Design review of a minibinder against a Thiothrix PIN domain

The starting design is an 82-residue minibinder that rests its third and fourth helices against a mostly helical surface of a PIN domain-containing protein from Thiothrix. All structures and binding outcomes here are computed predictions, not measurements.

Target sequence: MRNVLLDANLLIGVFDTHDSKAETYFERLLAEEANLAITPLIRYEVLCGIKWHKQDDYQFINEQLATFGLFQITSEVAELAENLFRFSQYKNIKIPDKKKYKFDIFHFAAAKYYALEIETFDGDFEQLERLYADYRQEVTA

Starting design: QEFLQQLLSDPSFLKDLLKIDPDNKADVYKLVLQYFLKQNGQPEGGLSLEDKRQLMIIYLKILKELRKLKKKKKKKKKKKKQ

Predicted complex (target, then binder):
Amino acid sequence: MRNVLLDANLLIGVFDTHDSKAETYFERLLAEEANLAITPLIRYEVLCGIKWHKQDDYQFINEQLATFGLFQITSEVAELAENLFRFSQYKNIKIPDKKKYKFDIFHFAAAKYYALEIETFDGDFEQLERLYADYRQEVTA
Amino acid sequence: QEFLQQLLSDPSFLKDLLKIDPDNKADVYKLVLQYFLKQNGQPEGGLSLEDKRQLMIIYLKILKELRKLKKKKKKKKKKKKQ
């Protein structure tokens, strides 16, 4: 049974922007009977763009998100994210995560901490995976 | 699934569905939910997580069908000379 951390961009595509590619991808995940997970930060990314007066849309999306496992951003998750960022600066590794999108490090750290599979819809975490591998070597050597 | 085929074969459902703008996802979901609860004789609060997952799958399939039906209706109007 797969334990999958859902990509916020996937969920935005499904619920906000009507992206048929995202909808098809999400339908496949639902049919696989995977354990689907989010964090409060992913929830924030999905819901924060819903206009204030669109209460029916907010309620609908919120009710759907409530069906997923909710994994907290604990101090342990935050510490891993902090260490990955600090390690990247120590090694002069540029993370392709703009200041606006710094959340990717937190999503990645949550996935590693909770042993969730991170599956990106239209991005990649290849640089973060490489960073993590180097980080693991450094702290376990 | 059998429920999806039942909905797509139900003239009352299709009439109600075609009234909804596909961009209004909440209304599409509500319609699917209303028919699901009616068929099962269940209040909404009695739905399991498995039922809710199944409803989401059916909703996504219905949304795709609504877009196809609206597109087909547009093409038929275009071919009609005015």

On the binder's third helix, Lys25 reaches target Phe15 and His18, Ala26 and Tyr29 lie against target Phe60, and Lys30 pairs with target Asp56. The fourth helix sets Met56, Ile57, Tyr59 and Leu60 on or beside a hydrophobic patch formed by target Phe15, Phe26, Leu30 and Phe60. Further along it, Lys61, Lys64 and Arg67 meet the target's acidic Glu27 and Glu23. Each variant carries one binder edit and is compared with the parent sequence, the best design up to that point.

The first variant changes Gly45 to Glu, in a binder loop with no lasting target contact. According to the prediction, it binds about as well as the parent sequence. The glutamate also stays clear of the target, so its charge has no evident partner. The edit is not kept.

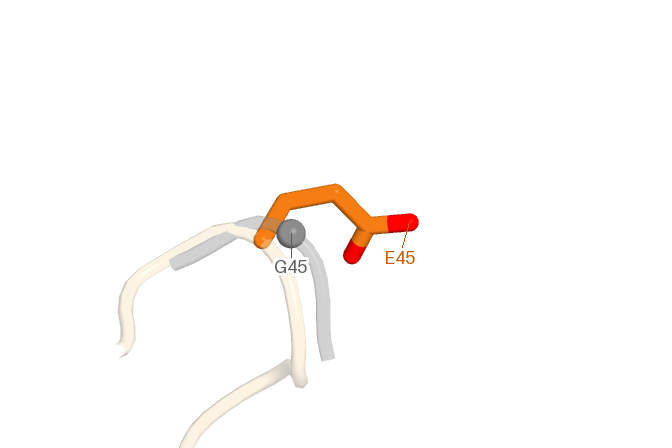
Gly45 to Glu, with the old residue gray and the new one orange; target residues are blue in close-ups, but none is near enough to appear here. Only one of the repeated predictions is pictured each time, with dashes for its possible hydrogen bonds; the description keeps to bonds found in a majority of the models.

Asp23 to Tyr alters a loop residue whose backbone hydrogen-bonds to target His18. For predicted binding, the edit is inconsequential. The tyrosine leans on His18 and the hydrogen bond goes, possibly an even trade. Asp23 stays.

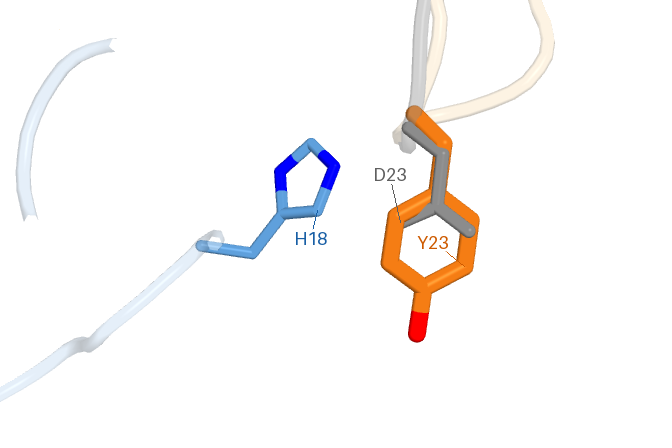
Asp23 to Tyr, with target His18.

Tyr59 to Phe removes the hydroxyl from a fourth-helix ring that lies against target Phe60. Modelled binding improves, and this variant becomes the parent sequence. The ring still meets Phe60, while binder Lys25 exchanges its contacts with target Phe15 for a salt bridge to target Glu23. A plain ring may suit this nonpolar neighborhood because burying a hydroxyl without a partner is costly.

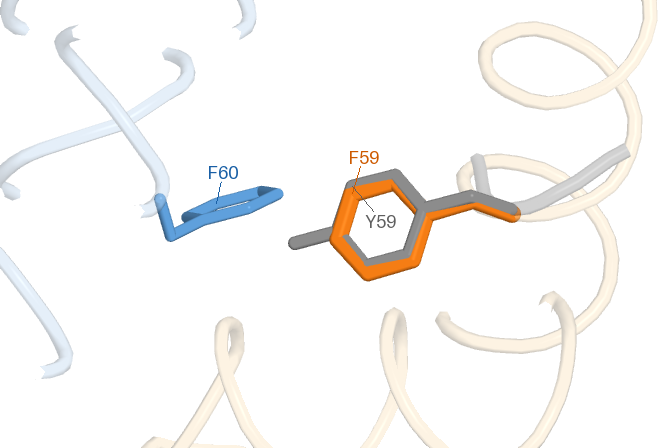
Tyr59 to Phe, with target Phe60.

Leu63 to Phe enlarges a fourth-helix residue that only grazes target Glu23. The binder bearing it is expected to stick less well than the parent sequence. The ring reaches target His18, but binder Asp23 loses its contact there, and binder Lys25 loses its bonds to target Glu23 and the Val14 backbone. The added bulk may disturb these neighbors, and Leu63 is retained.

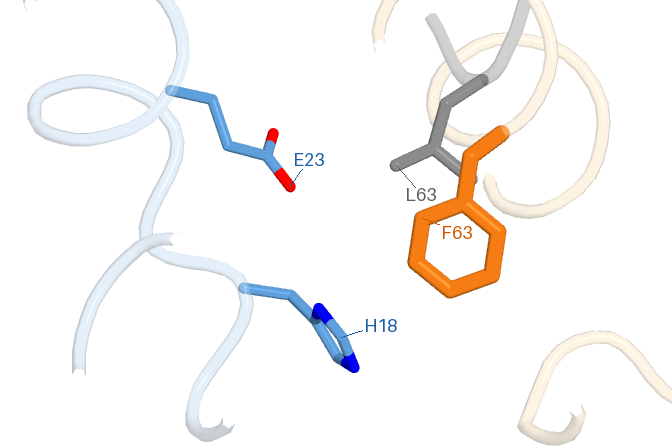
Leu63 to Phe, with target His18 and Glu23.

Arg53 to Leu replaces a fourth-helix side chain that rests on target Leu30 and hydrogen-bonds to the backbone of target Ala34. From what the model says, the edit likely enhances binding, and it joins Phe59 in the parent sequence. The leucine only brushes Leu30, so its own contacts do not explain the gain. Elsewhere, binder Lys25 settles against target Val14 and Phe15 and bonds to the Gly13 backbone, which suggests a small, favorable shift in how the binder sits.

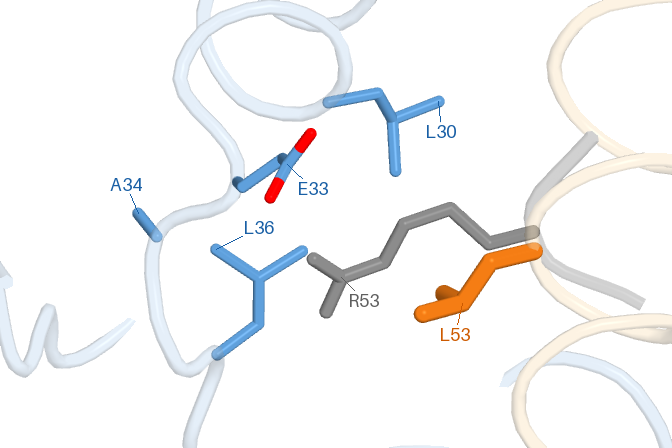
Arg53 to Leu, with target Leu30, Glu33, Ala34 and Leu36.

Lys25 to Gly removes a well-connected side chain. In the parent sequence, the lysine hydrogen-bonds to the backbone of target Gly13, Val14 and Thr17, lies along target Val14 and Phe15, and pairs with target Glu23. Against that parent, predicted binding is weaker. Glycine offers only a backbone hydrogen bond to target His18. The lysine probably matters because its amine caps the end of a target helix while its carbon chain covers nonpolar surface, and it stays.

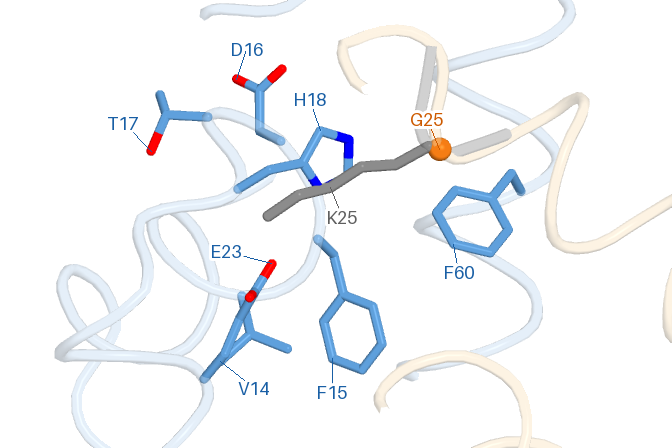
Lys25 to Gly, with target Val14 through His18, Glu23 and Phe60.

Leu60 to Phe changes a fourth-helix residue lying against target Glu23 and Glu27. According to the prediction, this variant binds far worse than the parent sequence. The ring reaches target Val14, Phe15, Phe26, Glu27 and Leu30, but binder Lys25 loses its packing on Val14 and Phe15 and its bond to the target's Gly13 backbone. The ring seems to wedge into the patch at the lysine's expense, so touching more of the target need not help. The edit is dropped.

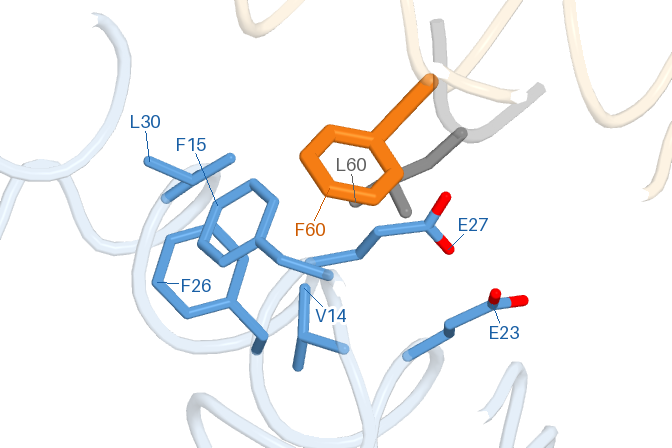
Leu60 to Phe, with target Val14, Phe15, Glu23, Phe26, Glu27 and Leu30.

Lys73 to Ala falls in the lysine-rich end of the fourth helix, which at this position makes no sustained target contact. The edit has no appreciable effect on computed binding. Alanine is likewise out of reach, so this one charge appears dispensable. The parent sequence is unchanged.

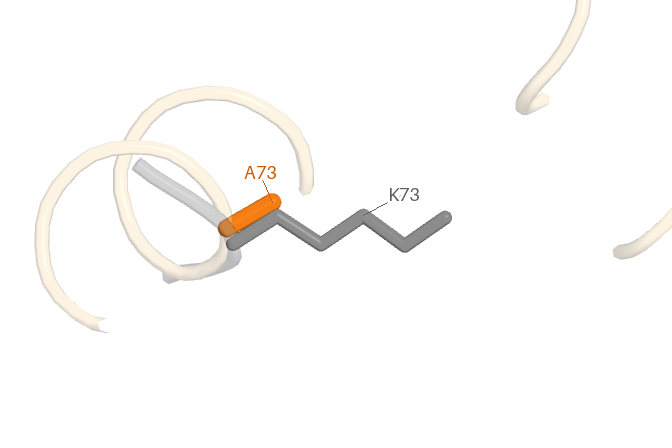
Lys73 to Ala, with no target residue near enough to show.

Met56 to Phe alters the fourth-helix residue nestled among target Phe15, Phe26, Gln64, Thr67 and Phe68. Predicted binding deteriorates sharply. The model cannot place this variant on the target with confidence, so no new contacts can be trusted. A plausible reading is that flexible methionine follows the shape of a pocket that cannot take a rigid ring. Met56 is kept.

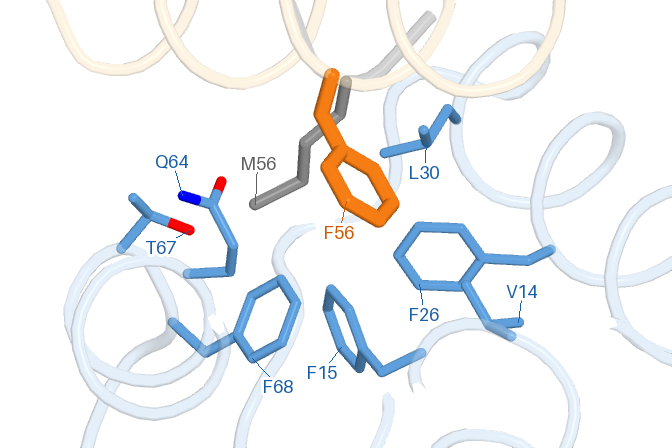
Met56 to Phe, with target residues including Phe15, Phe26, Gln64, Thr67 and Phe68.

Phe59 to Asn puts a small amide in place of the ring that now contacts both target Phe15 and Phe60. This binder is predicted to hold the target far less well than the parent sequence. Asparagine makes no lasting contact, binder Met56 loses target Phe15, and the bridge from binder Lys30 to target Asp56 breaks. Together with the tyrosine comparison, this suggests that the site prefers a large, wholly nonpolar side chain. Phe59 remains.

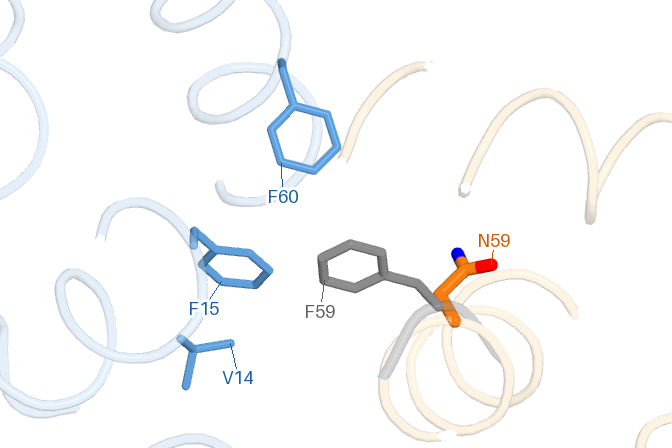
Phe59 to Asn, with target Val14, Phe15 and Phe60.

Lys25 to Arg keeps the positive charge at the position that bonds to the target backbone and Glu23. The model indicates that the edit likely diminishes binding by a large margin. Arginine retains the salt bridge, the Val14 backbone bond and the Phe15 contact, and adds a hydrogen bond to target His18. It loses the bonds to target Gly13 and Thr17, however, and binder Met56 comes off target Phe15. The broad guanidinium group probably cannot sit where the compact amine does, and the edit is rejected.

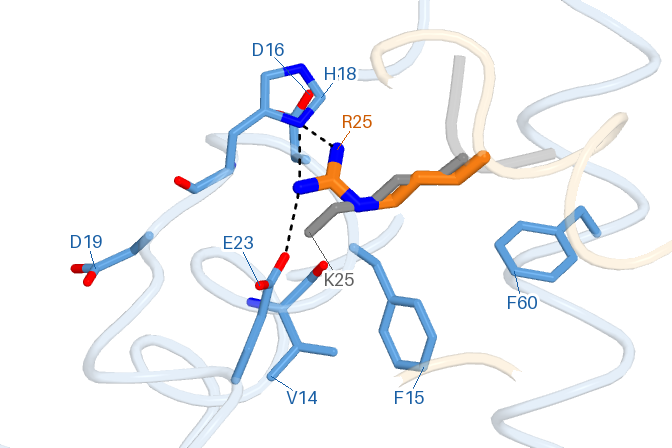
Lys25 to Arg, with target residues including Val14, Phe15, His18 and Glu23.

Lys61 to Asn removes a fourth-helix charge that pairs with target Glu27. Against the parent sequence, modelled binding is about equivalent. Asparagine hydrogen-bonds to the same glutamate, and binder Lys64 already supplies a positive partner there, which may make the charge at 61 redundant. The edit is not adopted.

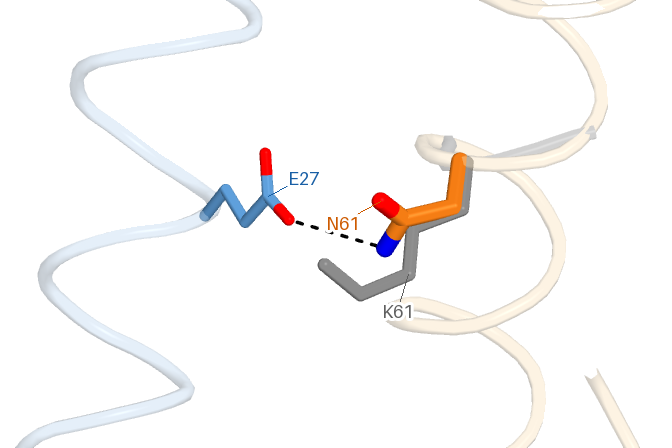
Lys61 to Asn, with target Glu27.

Arg67 to Asn shortens a fourth-helix residue that lies against target His18 and forms a salt bridge with target Glu23. The prediction has this variant binding worse than the parent sequence. Asparagine makes only glancing contact with His18 and has no charge to offer Glu23. Reach and charge may both count here, though this edit cannot separate them. Arg67 stays.

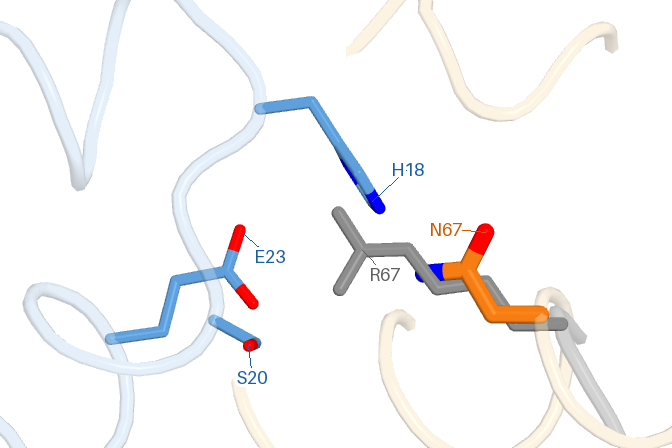
Arg67 to Asn, with target His18, Ser20 and Glu23.

Lys25 to Ser puts a short polar side chain in place of the lysine that reaches the target backbone, Phe15 and Glu23. For predicted binding, the edit is very harmful and is discarded. Serine merely skims target Phe15, His18 and Phe60, with none of the lysine's bonds. Glycine, arginine and serine all fall short, which points to a need for lysine's particular length and tip. The contacts do not clearly explain why glycine costs the least.

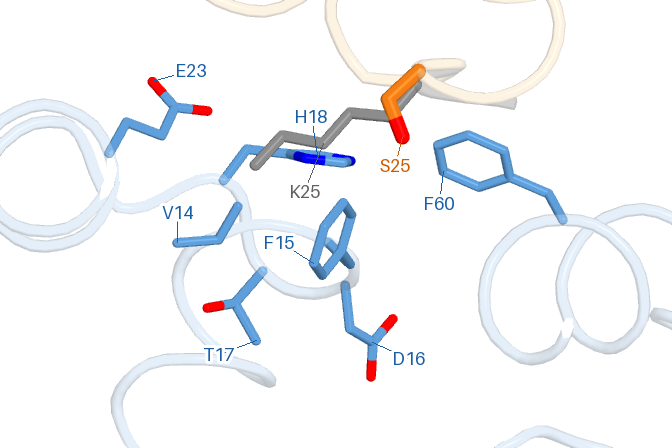
Lys25 to Ser, with target Val14 through His18, Glu23 and Phe60.

Lys61 to Tyr swaps the salt-bridge partner of target Glu27 for an aromatic residue. Computed binding persists essentially unchanged. Tyrosine hardly meets Glu27, and binder Lys64 picks up a hydrogen bond to target Thr24. As with asparagine, the result suggests that this bridge contributes little. The parent sequence keeps its lysine.

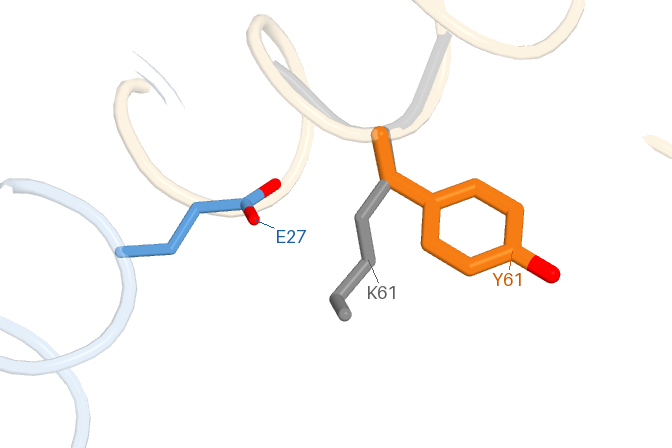
Lys61 to Tyr, with target Glu27.

Leu63 to Ala shrinks the residue that sits just within reach of target Glu23. The binder carrying it is expected to attach less well than the parent sequence, so the edit is left out. Alanine makes no persistent contact, while binder Lys25 loses its packing on target Val14 and binder Met56 leaves target Phe15. Since both larger and smaller residues fare worse, leucine may serve as a spacer that positions its neighbors.

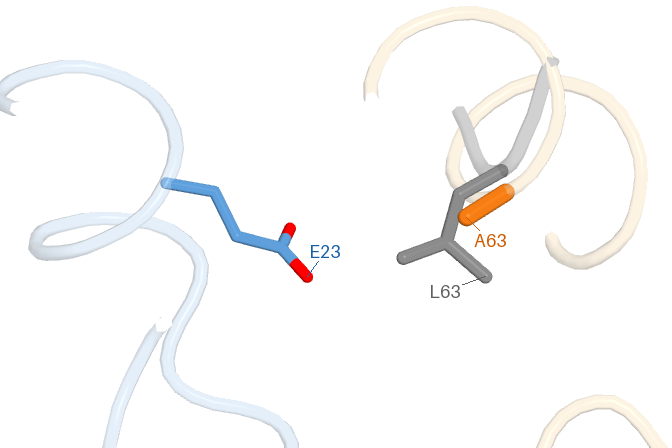
Leu63 to Ala, with target Glu23.

The best design overall carries Tyr59 to Phe and Arg53 to Leu. It is predicted to bind far better than the starting design, and its interface is modelled with confidence.

Final design: QEFLQQLLSDPSFLKDLLKIDPDNKADVYKLVLQYFLKQNGQPEGGLSLEDKLQLMIIFLKILKELRKLKKKKKKKKKKKKQ

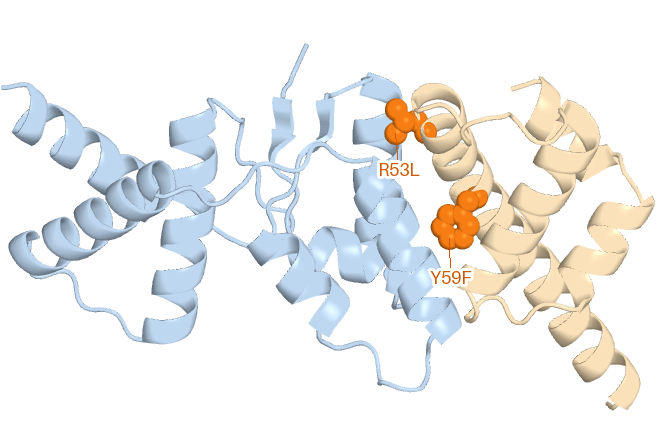
The whole final complex, with the target pale blue, the binder pale orange, and the changed side chains Leu53 and Phe59 as orange spheres.

For this target, the predictions favor closely fitted nonpolar side chains with a precisely placed lysine beside them. Binder position 56 suits flexible methionine in the pocket lined by target Phe15, Phe26 and Phe68, and position 59 suits a plain aromatic ring against target Phe15 and Phe60. Position 25 favors lysine, bonding to the target backbone at Gly13, Val14 and Thr17 and pairing with Glu23, while position 67 favors a long cation that reaches target His18 and Glu23. Leucine is preferred at 53, 60 and 63, even where it touches little. Positions 23, 45, 61 and 73 tolerate the edits tried. The changes to avoid, on these predictions, are phenylalanine at 56, 60 or 63, a small polar residue at 59 or 67, alanine at 63, and replacing Lys25, even with arginine.